Interviewer: The target is a response regulator transcription factor from Chloroflexota, with this sequence: MRQIKEALPETAVVMLTVRDDDDKLFEALKNGAQGYLLKEIRSQDMLAMLRGVMRGEAALSPALAGRVLTEFRRLSRRGFVKADDDCGLTEREQQVLLKVSEGATDKEIAESLTISLNTVKTHIRNILSKLQVSSRREAAKVAKSKGLV

The starting minibinder is: PPLFPDGDYWIIVVPPDKNGDLSLLFIDPDDDTGYYFRADGKELRKTVKRTVKEVRELAKDAPFRFDLDR

Predicted starting complex, target first:
Amino acid sequence: MRQIKEALPETAVVMLTVRDDDDKLFEALKNGAQGYLLKEIRSQDMLAMLRGVMRGEAALSPALAGRVLTEFRRLSRRGFVKADDDCGLTEREQQVLLKVSEGATDKEIAESLTISLNTVKTHIRNILSKLQVSSRREAAKVAKSKGLV
Amino acid sequence: PPLFPDGDYWIIVVPPDKNGDLSLLFIDPDDDTGYYFRADGKELRKTVKRTVKEVRELAKDAPFRFDLDR
């Protein structure tokens, strides 16, 4: 796929597949695909989406676009902090939650983010309150299910 | 009936020509070949099997010329 983009840089590349699989969808988009179409799509709808690609639109159904947005928020540690729409977590709280979801200890988080151990514990307590859970294990599960990480 | 054989395809969308017609290449990633289509606003026309290497060479020498009749 990258060989095509390298040879034809002014073209757009869109995946057409029978697979409705998040991993395949995200890998295609990360590699530069401008869209991801399921083969059940009607030819007229496919043509409309492909014409839109040339205008800068994504060739994604609304359902797939929603899944992509969820993944984008999960990957975006710094650039997508929205306190009101992501359970009210601050940017620092999202950074801490990401490390918790990766299995980091409080000490490892403190060292990674260059903050005190007491500050990490305060962030975790605030995260637990904002996510309405009672343990860091539950916070990690909720974060993954809601796409916060 | 389906327009394409079973399997996955990469669709290469070439910028429209002066008339607004799209050229589309449907590339089978498994056998490195594909089909060329021209869309004039309402339907896809005619296919020709081509390799990814052939598509790349055509793009170098002719900016949007993926003509099925050549």
């Amino acid at each position: 796929m990258r060989q095509i983009k390298e040879a034809l840089p002014e073209t757009a590349v869109v995946m057409l597949t029978v697979r409705d699989d998040d991993d395949k969808l995200f890998e295609a988009l990360k590699n530069g695909a401008q869209g991801y179409l399921l083969k059940e799509i009607r030819s007229q709808d496919m043509l409309a989406m492909l014409r839109g690609v040339m205008r800068g639109e994504a060739a994604l159904s609304p359902a797939l676009a929603g899944r992509v947005l969820t993944e984008f928020r999960r990957l975006s540690r710094r650039g997508f902090v929205k306190a009101d729409d992501d359970c009210g977590l601050t940017e620092r709280e999202q950074q801490v939650l990401l490390k918790v979801s990766e299995g980091a200890t409080d000490k490892e988080i403190a060292e990674s983010l260059t903050i005190s151990l007491n500050t990490v514990k305060t962030h975790i307590r605030n995260i637990l309150s904002k996510l309405q859970v009672s343990s860091r294990r539950e916070a990690a599960k909720v974060a993954k299910s809601k796409g916060l990480v | 009936p389906p327009l394409f054989p079973d399997g996955d395809y990469w669709i290469i969308v070439v910028p429209p020509d002066k008339n607004g017609d799209l050229s589309l290449l449907f590339i089978d990633p498994d056998d490195d070949t594909g089909y060329y289509f021209r869309a004039d606003g309402k339907e896809l026309r005619k296919t020709v099997k081509r390799t990814v290497k052939e598509v790349r060479e055509l793009a170098k020498d002719a900016p949007f010329r993926f003509d099925l009749d050549r």

All structures and outcomes here come from computation rather than measurement.

Relative to the starting design, is the F4Y mutant a tighter or a looser binder?

Designer: Neither; predicted affinity is about the same. Binder Phe4, in a loop, lies against target Leu16 and Met46. Tyrosine keeps Leu16 and trades Met46 for Lys39, while binder Asp8 gains a hydrogen bond to the backbone of target Val18. The starting design remains the current lead.

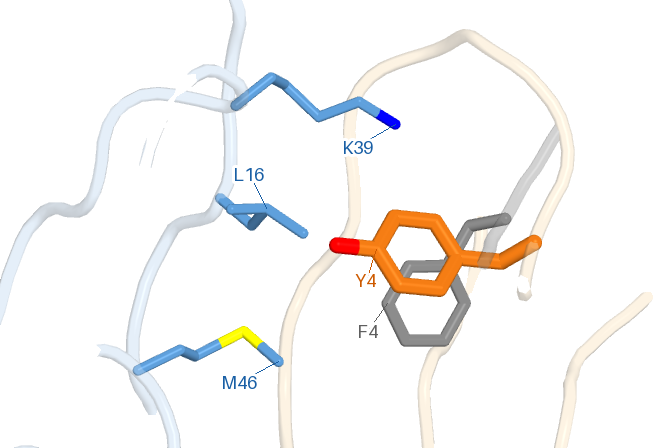
F4Y beside target Leu16, Lys39 and Met46, with the old side chain gray, the new one orange and target residues blue. Dashes in these pictures mark polar contacts in a single prediction; only those that persist from model to model count as bonds in the text.

Interviewer: Suppose G7Q/D8T/I27N/D40W were present. Would this be a poorer binder?

Designer: Yes, it is predicted to be poorer, and its placement is uncertain. In the lead, binder Gly7 hydrogen-bonds through its backbone to target Lys39, while binder Asp8 hydrogen-bonds to target Thr17 and forms a salt bridge with Lys24. Threonine lacks that charge, which may matter, but no change is tested alone.

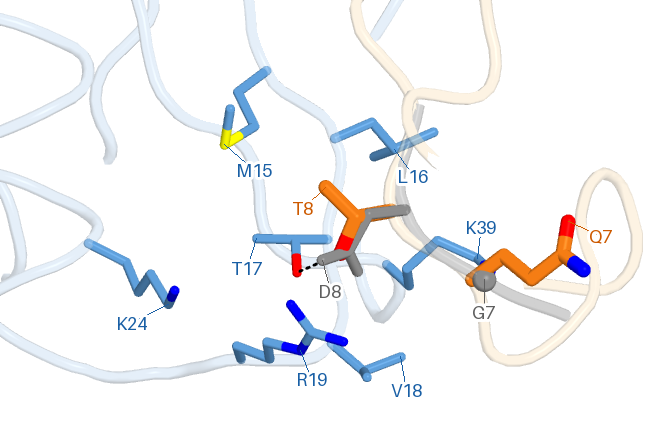
D8T/G7Q with target Met15, Thr17, Lys24 and Lys39.

Interviewer: Compare the K60R mutant with the current lead: which binds more tightly?

Designer: Neither; they look equivalent in the predictions. This binder helix position stays positive, and neither side chain steadily touches the target. The lead is unchanged.

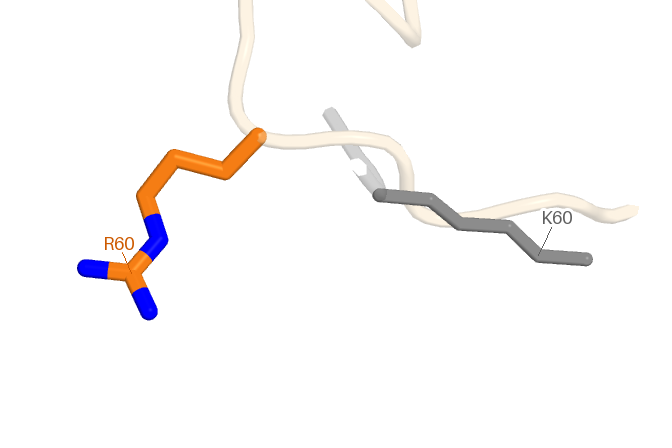
K60R, with no target residue near enough to draw.

Interviewer: Is W10M/L44M/P63V better, worse or the same for binding?

Designer: About the same, as modelled, so it is set aside. On the binder's first strand, Met10 keeps tryptophan's contacts with target Met1, Val13 and Met15, exchanging Val14 for Ile4. Binder Met44 retains target Leu47 and adds Met46, and binder Val63 reaches target Glu10. These hydrophobic replacements seem tolerated.

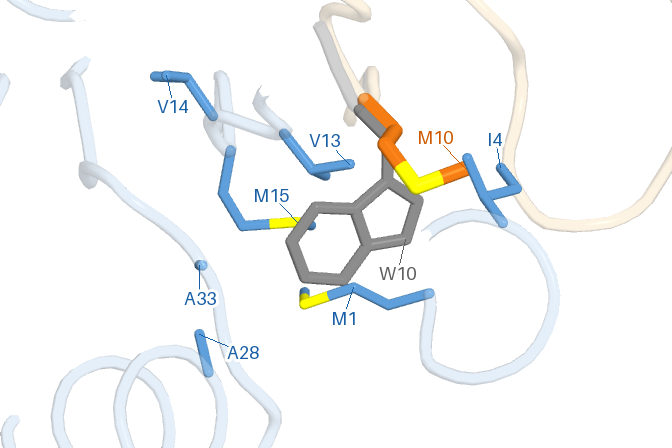
W10M among target Met1, Ile4, Val13, Val14 and Met15.

Interviewer: Is D8Y/I11P/V13I predicted to strengthen or weaken binding?

Designer: To weaken it greatly, leaving no reliable bound structure. In the lead, binder Ile11 and Val13 pair backbone to backbone with target Val14 and Ala12, and both side chains meet target Leu50. Proline has no amide hydrogen to donate, so it probably disrupts this strand pairing, though losing the binder's Asp8 salt bridge could also contribute.

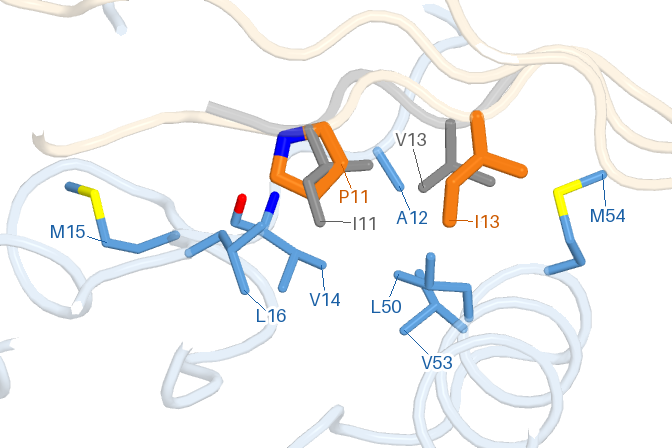
I11P/V13I with target Ala12, Val14, Leu16, Leu50 and Met54.

Interviewer: Against the current lead, is G7E/Y9M/F26H tighter or looser?

Designer: Much looser by prediction, with no dependable placement. Binder Tyr9 normally rests on target Leu16 and Lys39, and binder Phe26, on the second strand, covers target Leu16 and Met46. Histidine may be too polar for that patch, and replacing glycine may restrict the loop, but their effects cannot be separated.

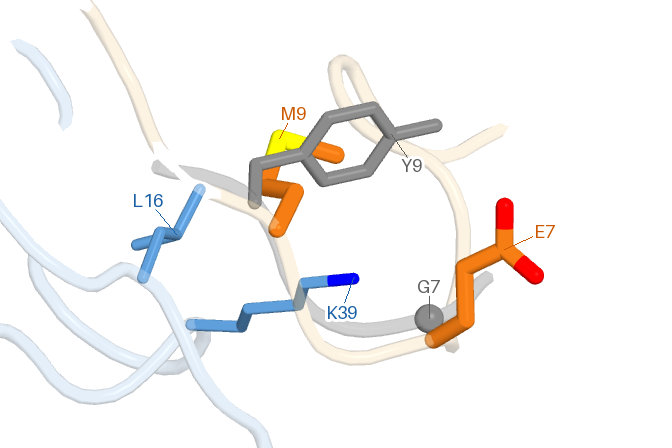
Y9M/G7E beside target Leu16 and Lys39.

Interviewer: Suppose the binder carried W10M/R56Y. Would it bind more poorly?

Designer: No, it is expected to bind about as well, and the lead stays. Binder Met10 loses tryptophan's contact with target Val14, while helix residue Tyr56 reaches target Ile4, where arginine had no steady partner. The changes might offset each other or both be minor.

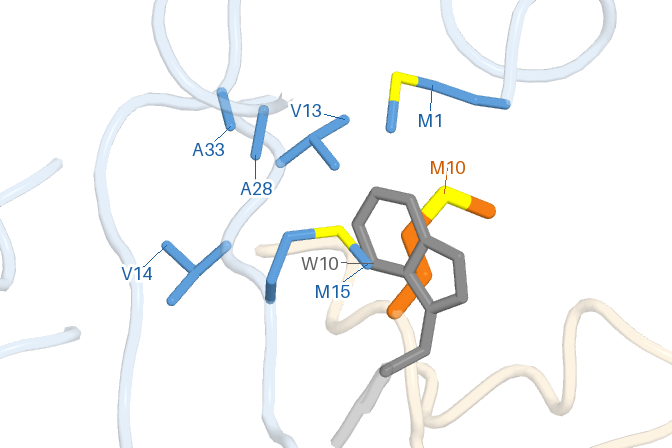
W10M near target Met1, Val13, Val14 and Met15.

Interviewer: Which binds more tightly, the L44M/D67R mutant or the current lead?

Designer: Neither, according to the predictions, so it is not kept. On the binder's fourth strand, methionine meets target Leu47 as leucine does. Position 67, in the binder's helix, has no steady target contact with either charge.

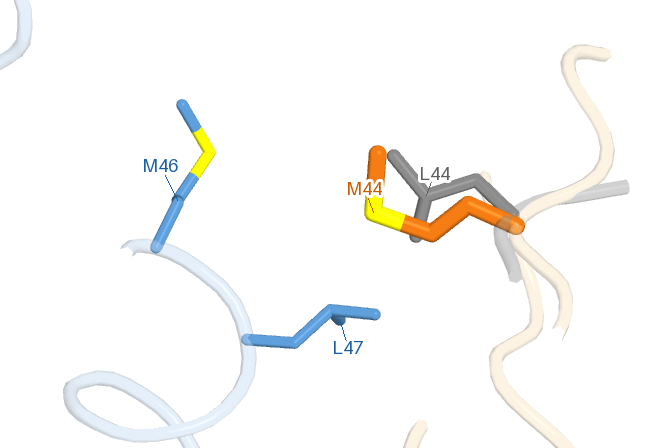
L44M beside target Met46 and Leu47.

Interviewer: Is I11M/G20E better, worse or the same?

Designer: Far worse in predicted binding, and its position on the target is unresolved. In the lead, binder Ile11 nestles among target Val14, Leu16 and Leu50, and the backbone of binder Gly20 hydrogen-bonds to target Arg51. Methionine lacks isoleucine's strand-favoring branch, and glutamate may distort the glycine's loop. Either could be responsible.

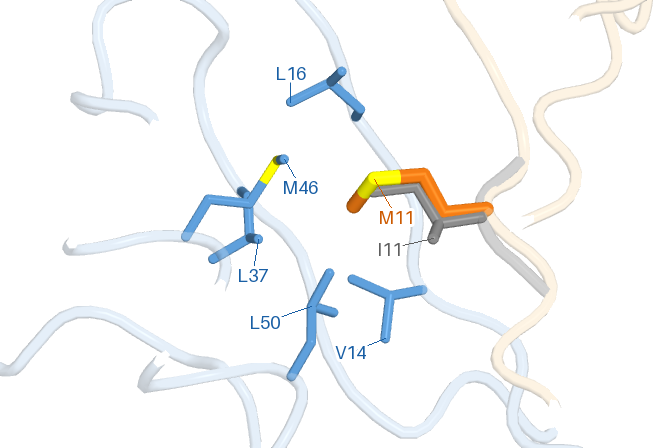
I11M among target Val14, Leu16, Leu37, Met46 and Leu50.

Interviewer: Is L3D/F4L/R56Y/K60R predicted to strengthen or weaken binding?

Designer: To strengthen it, and this mutant becomes the current lead. Binder Asp3 gives up a marginal contact with target Ser43, and Leu4 leaves target Met46 and only grazes Leu16. However, binder Pro2 now covers Met46, and the Pro1 backbone hydrogen-bonds to Ser43. In the binder's helix, Tyr56 meets target Ala7, while Arg60 has no steady partner. A resettled N-terminal loop may explain the gain, but no single change earns the credit.

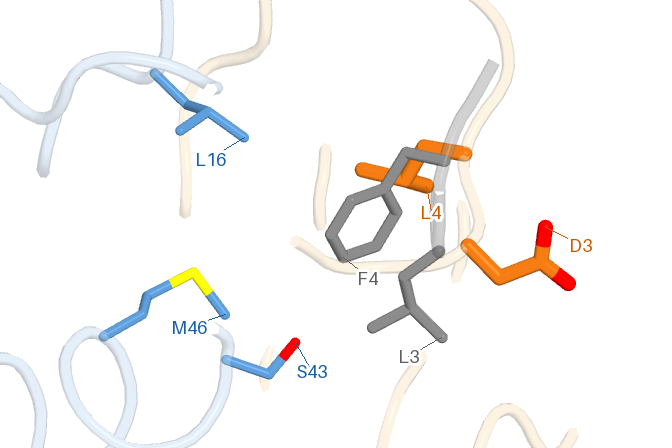
F4L/L3D with target Leu16, Ser43 and Met46.

Interviewer: Relative to that lead, is Y9R/G20I/F26Y tighter or looser?

Designer: Far looser, as computed, with no trustworthy bound arrangement. The changes alter binder Tyr9 and Phe26, both against target Leu16, and the loop glycine bonded to target Arg51. Added polarity over a hydrophobic patch and a more constrained loop are again plausible causes.

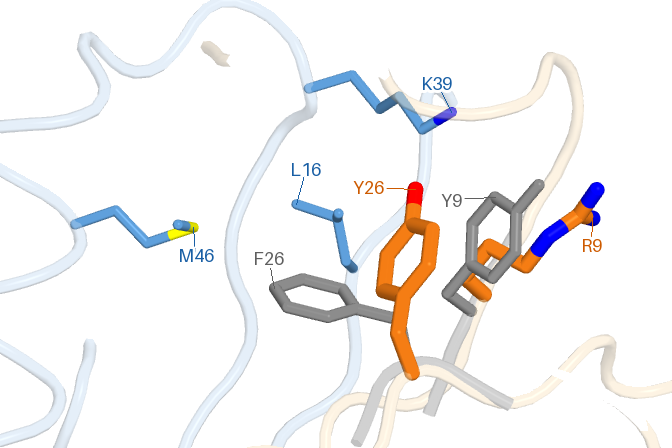
Y9R/F26Y beside target Leu16, Lys39 and Met46.

Interviewer: Suppose E57D/P63V were present. Would binding suffer?

Designer: No, it is predicted to improve, and both changes carry forward. Binder position 57 has no steady contact either way. Unlike proline, binder Val63 rests against target Leu8 and Glu10, and binder Arg60 now reaches Leu8 too. Removing proline may help the helix settle, although P63V brings no net gain in the earlier combination, so context may matter.

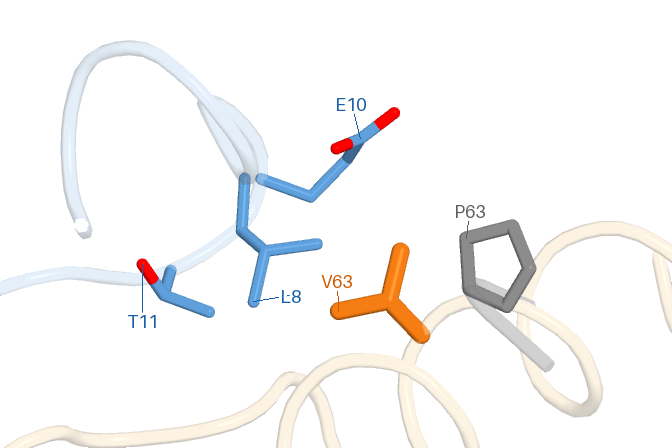
P63V with target Leu8, Glu10 and Thr11.

Interviewer: Compare D67R with the current lead: which binds more tightly?

Designer: The mutant does in the predictions, and it takes the lead. Binder Asp67 sits near the like charge of target Glu10; arginine replaces that likely repulsion with a salt bridge. Binder Phe66 also meets Glu10, though Tyr56 leaves target Ala7. Alongside L44M earlier, D67R makes no such contact, suggesting that the intervening changes bring this helix within reach.

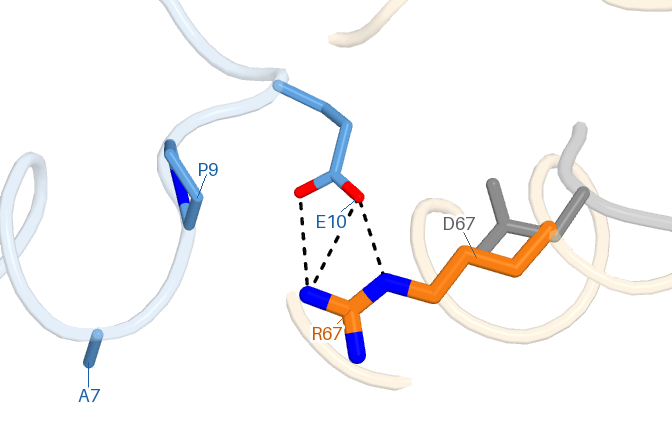
D67R beside target Ala7, Pro9 and Glu10.

Interviewer: Is D40S/K42D/R70Q better, worse or the same?

Designer: Better in predicted binding, so it becomes the current lead. Before and after, binder position 40 only brushes target Arg51, position 42 skims target Gln44 and Leu47, and position 70 has no steady partner. These contacts do not explain the gain.

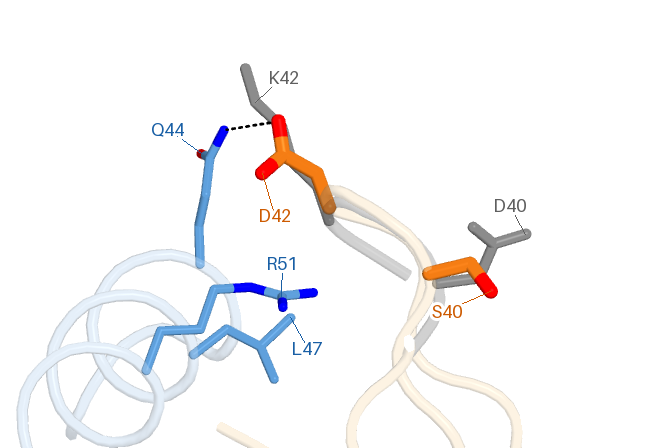
K42D/D40S near target Gln44, Leu47 and Arg51.

Interviewer: Is P29L/F66W expected to strengthen or weaken binding?

Designer: It is predicted to strengthen it, and both changes are kept. Binder Leu29 reaches from a loop to target Met15, a hydrophobic contact proline lacks. In the helix, binder Trp66 lies against target Glu10 as phenylalanine does, with a larger ring. Binder Asp8 also gains a hydrogen bond to the target's Val18 backbone. Either change could supply the benefit.

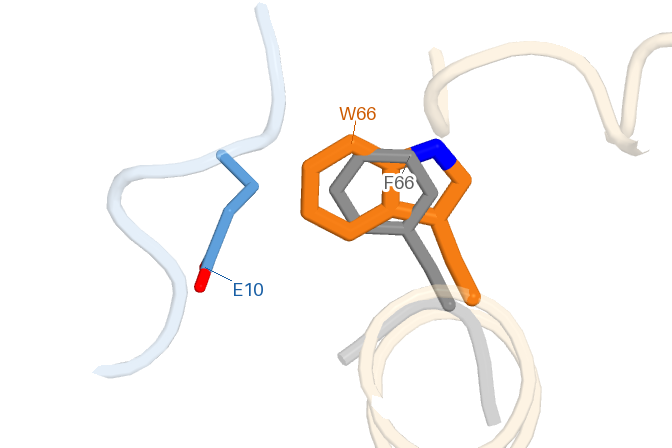
F66W beside target Glu10.

Interviewer: Is the D17N mutant tighter or looser than the current lead?

Designer: Neither; modelled affinity is about equal, and the lead stands. The change removes a charge from a binder loop position that has no steady target contact in either form.

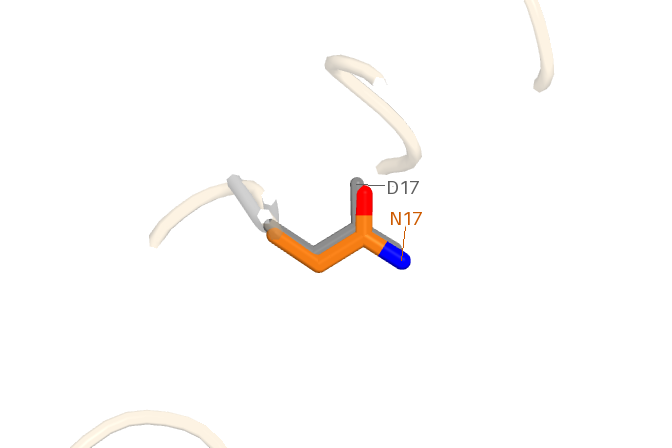
D17N, with no target residue close enough to show.

Interviewer: Suppose A39S/V63P/W66F were present. Would this be a poorer binder?

Designer: Yes, a much poorer one by prediction. Binder Ser39 keeps alanine's contact with target Leu47, though it is more polar. In the binder's helix, Pro63 only grazes target Leu8, positions 63 and 66 lose target Glu10, and the Arg67 salt bridge disappears. That suggests the helix contacts depend on each other, but serine may share the blame.

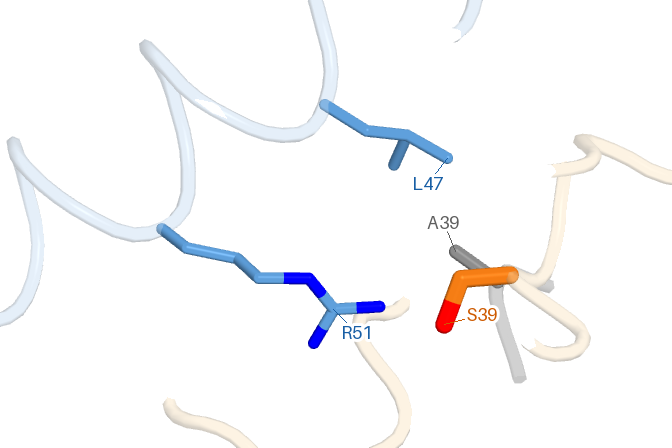
A39S near target Leu47 and Arg51.

Interviewer: Between F37Y/R65E and the current lead, which binds more tightly?

Designer: The lead does, as computed. Neither binder position, in the third strand and helix respectively, steadily touches the target before or after. Elsewhere, binder Pro1 loses its hydrogen bond to target Ser43 and binder Tyr9 leaves target Lys39, while binder Tyr56 gains target Ala7 and Leu8. The effect may be indirect; its cause is unclear.

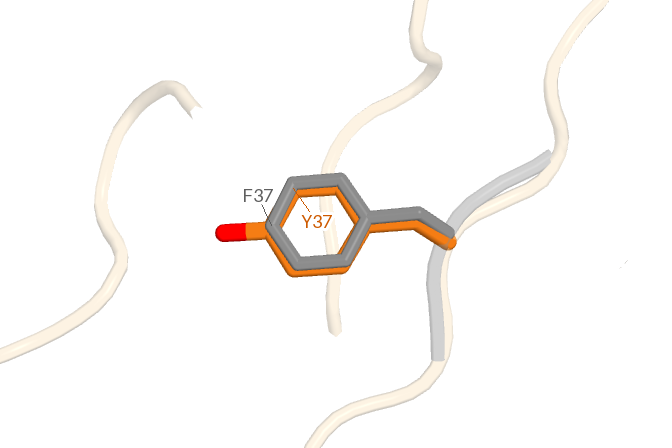
F37Y, with no target residue within drawing range.

Interviewer: Is P1L/I11F/L22W/D42W better, worse or the same?

Designer: Far worse in predicted binding, despite broader contacts from binder Leu1, Trp22 and Trp42. Binder Phe11 keeps its backbone pairing with target Val14 but trades Leu16 for Met46. Binder Gly7 and Tyr9 both lose target Lys39, although binder Leu4 gains a backbone bond to it. The extra bulk may disturb the fit, but the contacts identify no single cause.

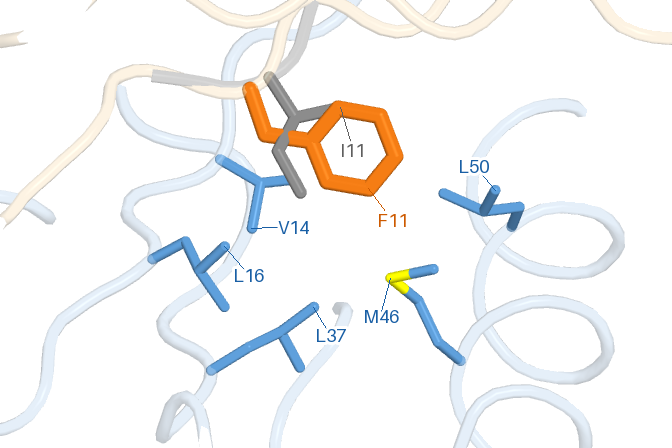
I11F among target Val14, Leu16, Leu37, Met46 and Leu50.

Interviewer: Which design is best overall?

Designer: The one carrying L3D/F4L/P29L/D40S/K42D/R56Y/E57D/K60R/P63V/F66W/D67R/R70Q. It is predicted to bind far better than the start, with a confidently modelled interface. Its sequence is: PPDLPDGDYWIIVVPPDKNGDLSLLFIDLDDDTGYYFRASGDELRKTVKRTVKEVYDLARDAVFRWRLDQ

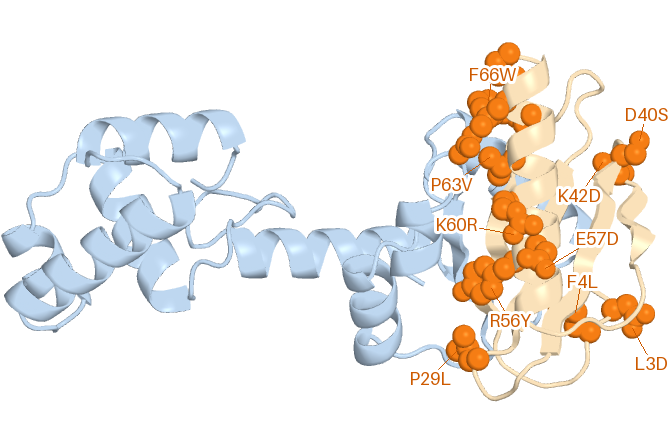
The whole final complex, with the target pale blue, the binder pale orange and side chains that differ from the start as orange spheres.

Interviewer: What does this target want from a binder?

Designer: The predictions favor a strand in which binder Tyr9, Ile11 and Val13 pair with the backbone of target Leu16, Val14 and Ala12. Hydrophobic side chains surround that pairing: binder Ile11, Val13, Leu22 and Leu24 around target Leu50, and binder Phe26 over target Leu16 and Met46. Binder position 10 appears to accept tryptophan or methionine, and position 44 leucine or methionine. At the edges, acidic binder Asp8 meets target Lys24, and binder Gly7 and Gly20 make backbone bonds to target Lys39 and Arg51.

They also favor a helix resting on target Ile4, Leu8 and Glu10, with binder Tyr56, Arg60, Val63, Trp66 and a positive Arg67, whose benefit is the only one isolated. Binder Leu29 adds a hydrophobic contact with target Met15.

The predictions argue against proline in the pairing strand or back at position 63, replacing the loop glycines or Asp8, adding polarity over target Leu16, and enlarging several interface residues together. Every mutant replacing binder Ile11 also fares far worse. These warnings all come from combined changes, so each marks a likely risk whose individual cost is unknown.